The target was oxidized purine nucleoside triphosphate hydrolase from Deinococcus.

Target sequence: MREVVLCFPVRGHEVLLGHKKTGFGKGNTVGLGGGIEPGETPEQAAIRELHEESGLVGLPESLTHLGQVTFLFPTRENWDMRVQLFVLGAWKGEPVETTEIRPEWFPLDRIPFDRMWDDSKHWLPRVLVGEALDVLATYQEDLSKVDIQVIPRGLPSGS

Starting minibinder sequence: GLSFLNEGQLVAAFIMEVFSAIIRNDKEGAKDLLEFMEEYKDKVKTPEDKKSYEEIKAEAEKFV

Folding the sequences together gives this model.
């Protein structure tokens, strides 16, 4: 199973996302994140990836684990992926634009779901207001169809 | 790296971008993906990732 993290800085009624400017995935809006390195906790990966992609130095005590999305591909070998979801309440610095990605604040009621992964509209708004969720996205063989199950999990410590 | 260009995460990025292209019915995006996948082919290291790479490539080729 491939393990990935996403970190969502939230201030007031806005979330920080990444706008892909050039290269692979140009035009998509993505959460800030990436893979977990050897010896790294998911929390450490979330803070590291946030800094690499936005310049923000996240405060670990403000990081809340709000569940996960598991992408299952029953008709494919080794495609399954799990994304750990984090909301970040506090950081140092301001977002930094690069040639490949522009961090951008979006109002929570104006998230550009039409430029994001299809499953995100089913869980992202709930996670951004503090709901802890386990999401199971099961893709059919013709990959254009997905079955989404959203299961509320118990409240994380510190919510 | 940027979001998904960590070498250990290339295949995860390719998987998600194939889905984005197919769901959006974006044939030009899938063609761009195939070009990027070919450019980065030698950075796909493990046998598991190489197998996934070939499967992802086949899905994108079938779609375009």
């Amino acid at each position: 199973m491939r393990e990935v993290v996403l970190c969502f800085p939230v201030r007031g009624h806005e979330v920080l996302l990444g706008h892909k400017k050039t290269g692979f995935g140009k035009g998509n809006t993505v959460g800030l994140g990436g893979g977990i390195e050897p010896g790294e906790t998911p929390e450490q990966a979330a803070i590291r990836e946030l800094h690499e992609e936005s310049g923000l130095v996240g405060l670990p005590e403000s990081l809340t684990h709000l569940g996960q999305v598991t992408f299952l591909f029953p008709t494919r070998e080794n495609w399954d992926m799990r994304v750990q979801l984090f909301v970040l309440g506090a950081w140092k610095g301001e977002p930094v634009e690069t040639t490949e990605i522009r961090p951008e604040w979006f109002p929570l009621d104006r998230i550009p779901f039409d430029r994001m992964w299809d499953d995100s509209k089913h869980w992202l708004p709930r996670v951004l207001v503090g709901e802890a969720l386990d999401v199971l996205a099961t893709y059919q063989e013709d990959l254009s169809k997905v079955d989404i199950q959203v299961i509320p999990r118990g409240l994380p410590s510190g919510s | 790296g940027l979001s998904f260009l960590n070498e250990g995460q290339l295949v995860a990025a390719f998987i998600m971008e194939v889905f984005s292209a197919i769901i959006r019915n974006d044939k030009e995006g899938a063609k761009d993906l195939l070009e990027f996948m070919e450019e980065y082919k030698d950075k796909v290291k493990t046998p598991e990732d190489k197998k996934s790479y070939e499967e992802i490539k086949a899905e994108a080729e079938k779609f375009v």

Every structure and every verdict on binding here was computed rather than measured.

The first mutant carried R24W, in the binder's first helix, where the arginine had hydrogen-bonded to the backbone of target M116. The complex was predicted to form about as readily as before, so the starting sequence remained the working design. The mutant could not be placed reliably on the target, leaving the tryptophan's role unknown.

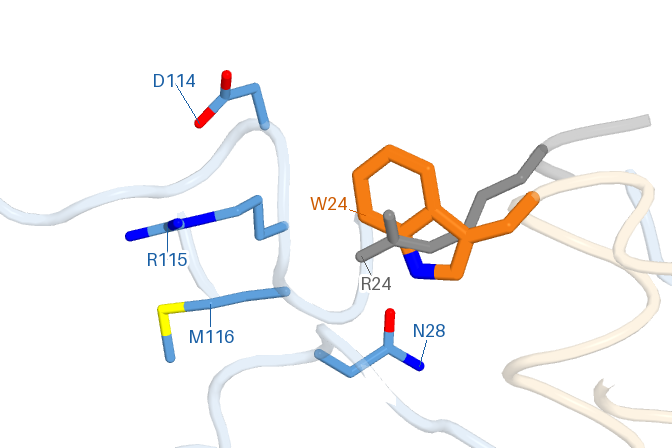
R24W near target N28, D114 and M116, with the old side chain in gray, the new one in orange and target residues in blue. In every panel, a dashed line is a polar contact in that particular model; only those that persist from model to model count as bonds in the text.

I15A shortened a first-helix side chain that had rested against target F73, W79 and M81. The model estimated that this diminished binding, and the mutation was dropped. No dependable pose emerged, but alanine was probably too small to fill that hydrophobic patch.

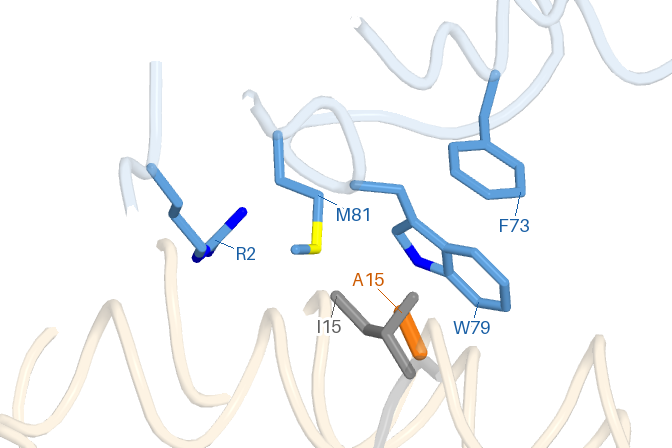
I15A beside target F73, W79 and M81.

E17N/F19E altered the same helix. Binder E17 had touched target F24 and hydrogen-bonded to target N28, while binder F19 had lain against target F73, W79, Y139 and L143. The working design was predicted to remain the better binder. The mutant's pose was uncertain. A charge among hydrophobic groups may have been costly, although the two mutations could not be judged separately.

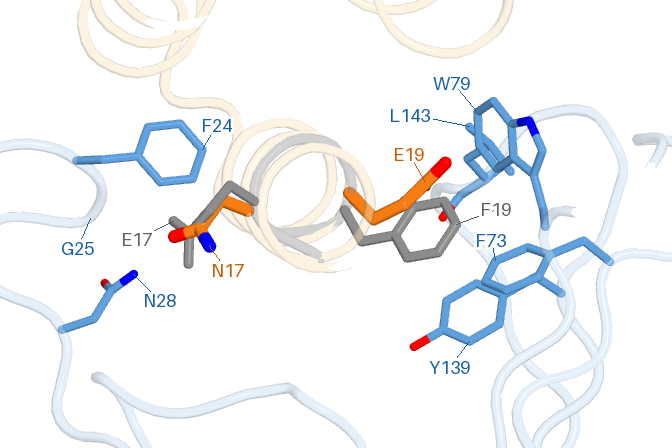
E17N/F19E laid onto the earlier pose, near target F24, N28, F73 and Y139.

G1Q/R24Y replaced the binder's terminal glycine, which had grazed target E49 and E53, and the arginine bonded to target M116. Relative to the working design, predicted binding was essentially unchanged, and neither mutation was kept. In a shifted pose, the glutamine only brushed target E100, while the tyrosine packed against target M116 and hydrogen-bonded to the backbone there and at W117. Binder E17 lost its bond to target N28, so gains and losses may have cancelled.

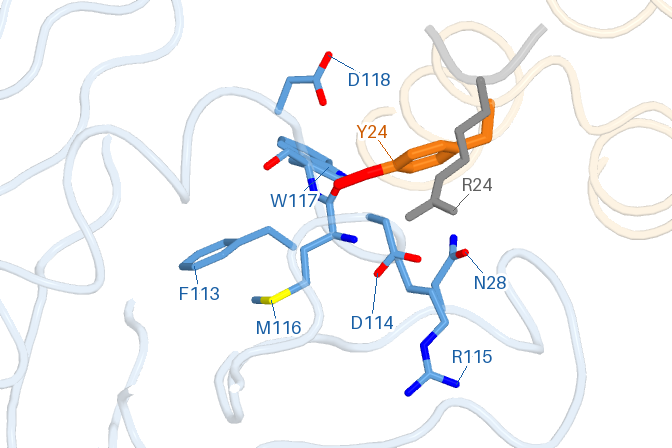
R24Y near target N28, M116 and W117.

E55Q removed a charge from the binder's third helix, where the glutamate had both packed against and hydrogen-bonded to target W79. The complex was expected to form about as readily, and the glutamate stayed. Glutamine kept the hydrogen bond without the packing, suggesting that a neutral polar group could serve here.

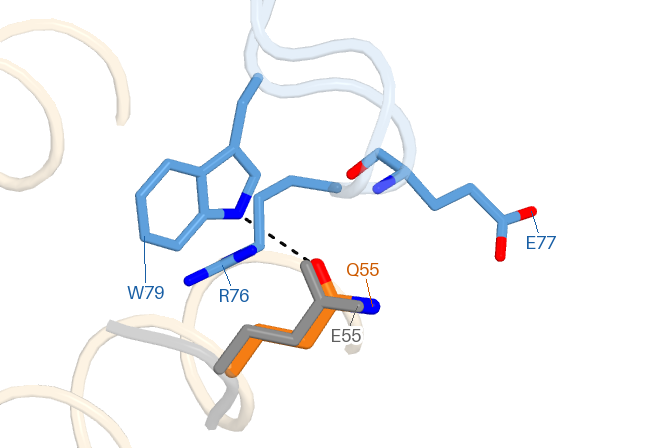
E55Q beside target R76, E77 and W79.

In F14L/R24M, the binder gave up a ring lying against target F24 and the arginine that reached target M116. The model estimated no real change in binding, and the pair was set aside. No pose was trustworthy enough to explain this, although binder position 24 had now accepted three uncharged replacements without an evident penalty.

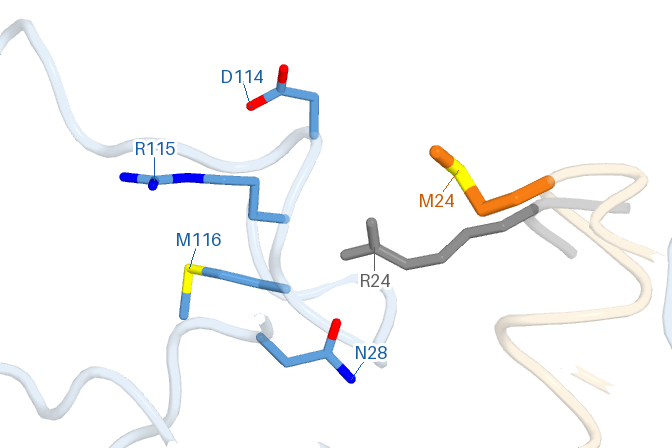
R24M near target N28, D114 and M116.

Q9N shortened a binder loop residue that had leaned on target G35. The mutant was predicted to match the working design and was not adopted. Asparagine made the same contact, so the extra length seemed unnecessary.

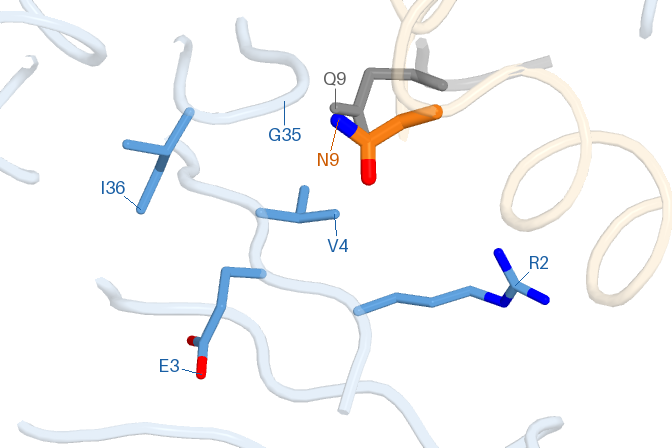
Q9N near target G35 and I36.

L2F/D49S changed a binder loop leucine that had skimmed target E53 and I101, and a third-helix aspartate that had formed a salt bridge with target R2. Predicted binding held about level, and the working design stood. The phenylalanine settled against target K20, whereas the serine found no lasting partner. New contacts, including a hydrogen bond from the backbone of binder G8 to target R2, perhaps offset the missing bridge.

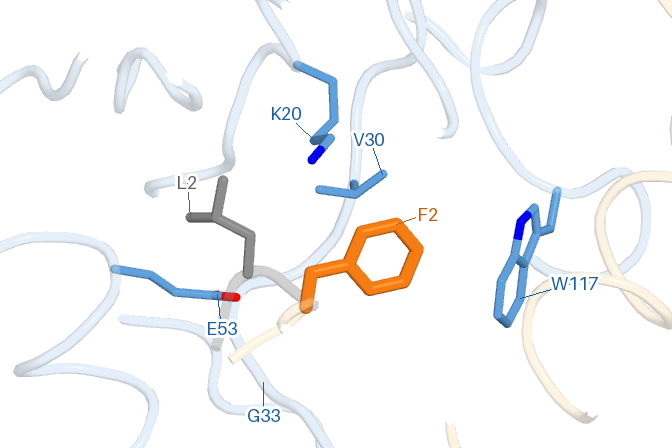
L2F near target K20 and E53, with the old binder laid onto the new pose.

M16N/S52E replaced a first-helix methionine nestled among target F71, M81 and W117, and a third-helix serine hydrogen-bonded to target R2. The complex was predicted to form less readily, so both mutations were discarded. The pose could not be established. A short polar amide seemed a poor substitute in hydrophobic surroundings, but the glutamate may also have contributed.

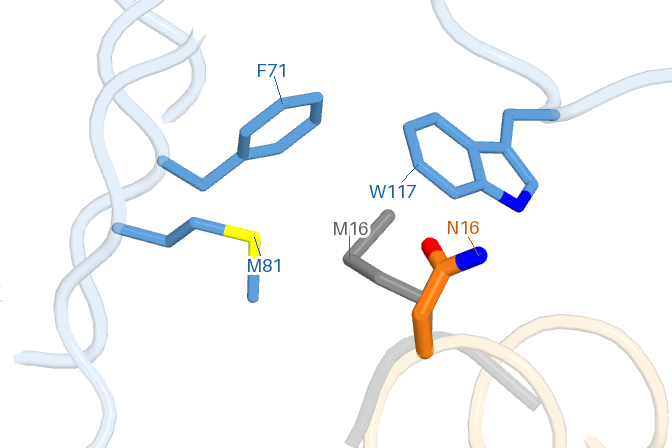
M16N laid onto the earlier pose, among target F71, M81 and W117.

I23F enlarged a first-helix residue that had touched target D118 and Y139. The model estimated that it boosted binding, and this mutant became the working design. The ring packed only against target D118, but its neighbors rearranged: binder V18 reached target W79, binder R24 hydrogen-bonded to target N28, and binder F19 exchanged target W79 and L143 for F71. The benefit may have come from this resettling of the helix, even though binder M16 lost touch with target F71.

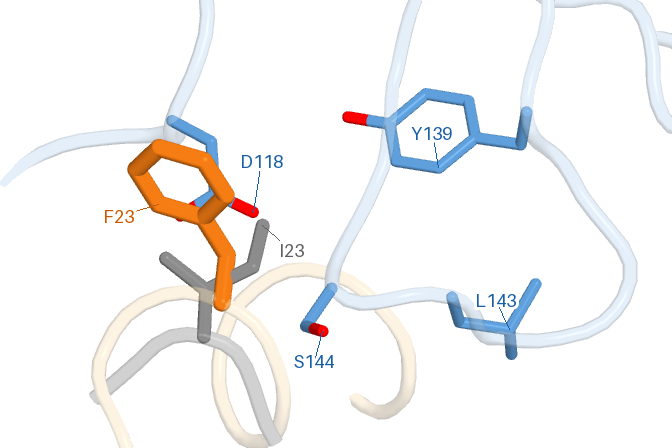
I23F near target D118 and Y139.

A13G/V18I trimmed a first-helix alanine lying against target F24 and enlarged the valine beside target W79. The mutant was predicted to outperform the working design and replaced it. Glycine scarcely reached target F24, while isoleucine kept the contact with target W79. The larger side chain may have covered that ring better, but the contacts did not show which mutation helped.

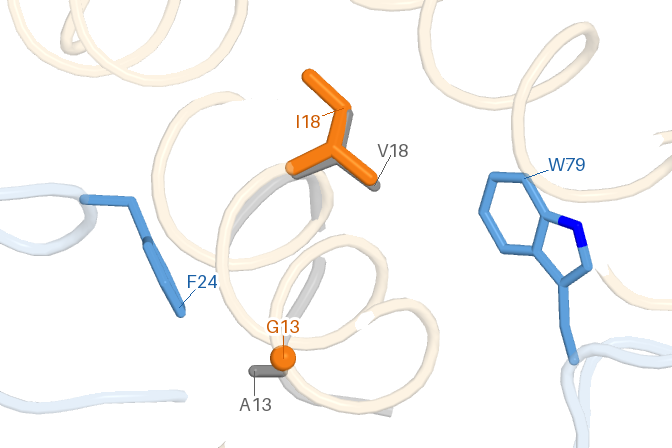
A13G/V18I beside target F24 and W79.

F19V removed the binder ring that now sat against target F71, F73 and Y139. Relative to the working design, predicted binding improved, and the mutation was carried forward. Valine retained target F73 and Y139, and binder A12 came to rest on target M81, although binder Q9 and E17 lost hydrogen bonds to the target backbone. A compact hydrophobic residue probably fitted among these aromatic groups more easily than another ring.

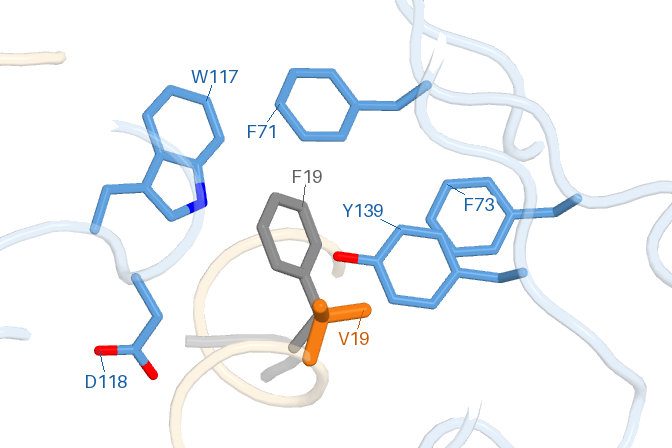
F19V among target F71, F73 and Y139.

Q9N was then tried in this new background, where the binder's glutamine still touched target G35. The complex was expected to form about as readily, so glutamine was retained. Asparagine again preserved the contact, and the loss of a hydrogen bond between the backbone of binder G8 and target R2 appeared to matter little.

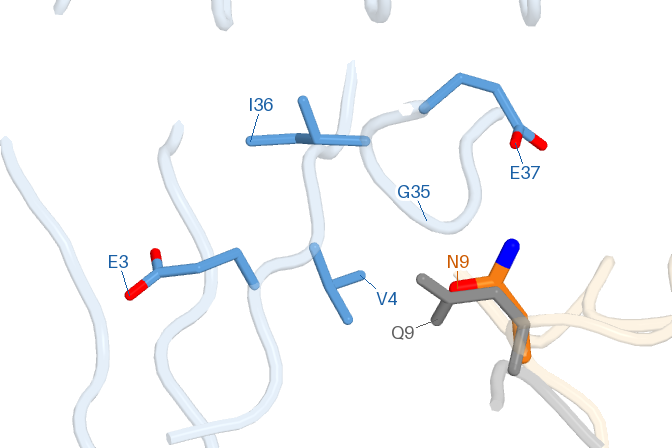
Q9N near target G35, I36 and E37.

F14L/V19D changed the binder phenylalanine against target F24 and the valine against target F73 and Y139. The model estimated that binding was greatly diminished, and the mutant was rejected. Leucine hardly reached target F24, while aspartate hydrogen-bonded to target Y139 but left F73. Since F14L had been tolerated in an earlier pair, the likelier cause was the carboxylate, whose new bond may not have repaid the cost of shedding water in a hydrophobic site.

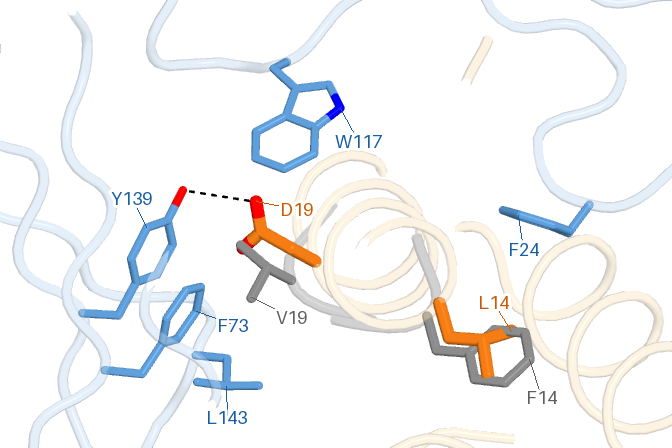
F14L/V19D near target F24, F73 and Y139.

V19I/F36L lengthened that same valine and replaced a phenylalanine in the binder's second helix that had rested on target F24. The mutant was predicted to surpass the working design and took its place. Isoleucine added target F71 to F73 and Y139, and leucine touched both target G23 and F24. Binder Q9 and E17 also regained their hydrogen bonds to the target backbone. Isoleucine plausibly filled space that valine had left, though either mutation could have supplied the gain.

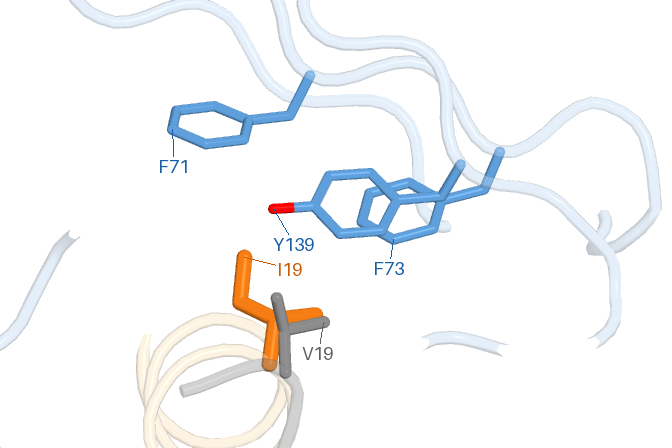
V19I among target F71, F73 and Y139.

I19M/S52A exchanged the binder isoleucine among target F71, F73 and Y139, along with a serine that by now only grazed target R2, E77, N78 and W79. Predicted binding deteriorated, and the working design was kept. Alanine stayed just as peripheral, but methionine left target F71 for L143, and binder E17 and S20 lost interactions with target W117. The long, flexible side chain was the more probable cause, although it was not tested alone.

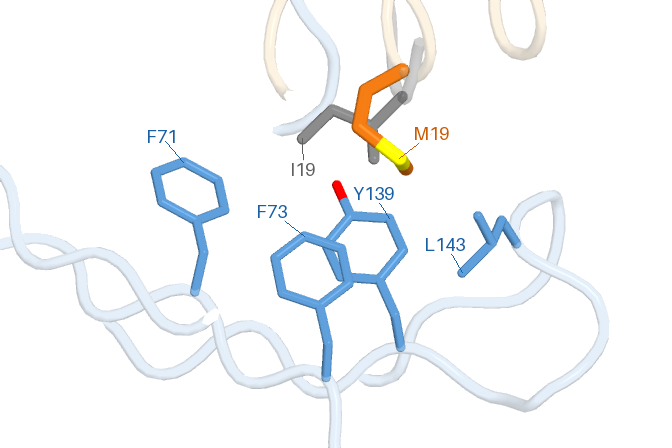
I19M near target F71, F73, Y139 and L143.

The best design overall carried A13G/V18I/F19I/I23F/F36L. It had a confidently modelled interface and was predicted to bind far better than the starting minibinder.

Final sequence: GLSFLNEGQLVAGFIMEIISAIFRNDKEGAKDLLELMEEYKDKVKTPEDKKSYEEIKAEAEKFV

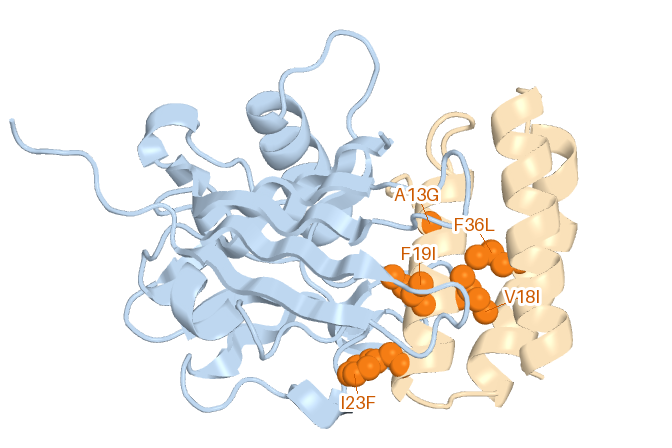
The whole final complex, with the target in pale blue, the binder in pale orange and side chains that differ from the start as orange spheres.

For this target, the predictions favored a first helix presenting a well-fitted hydrophobic face. Binder I15 and M16 covered target F71, F73, W79, M81 and W117, while binder I18 added packing on target W79. Binder position 19 did best with a compact, branched side chain, valine or isoleucine, and position 23 preferred phenylalanine to isoleucine beside target D118. Binder F14 and L36 supplied nonpolar contacts with target F24. Around this core, binder E17, S20 and R24 formed hydrogen bonds and the third helix supplied salt bridges, while binder positions 9, 24 and 55 tolerated the substitutions tried. The predictions argued against shrinking binder I15 to alanine and, on the evidence of paired mutations, against a polar residue at position 16 or methionine or an acidic side chain at position 19.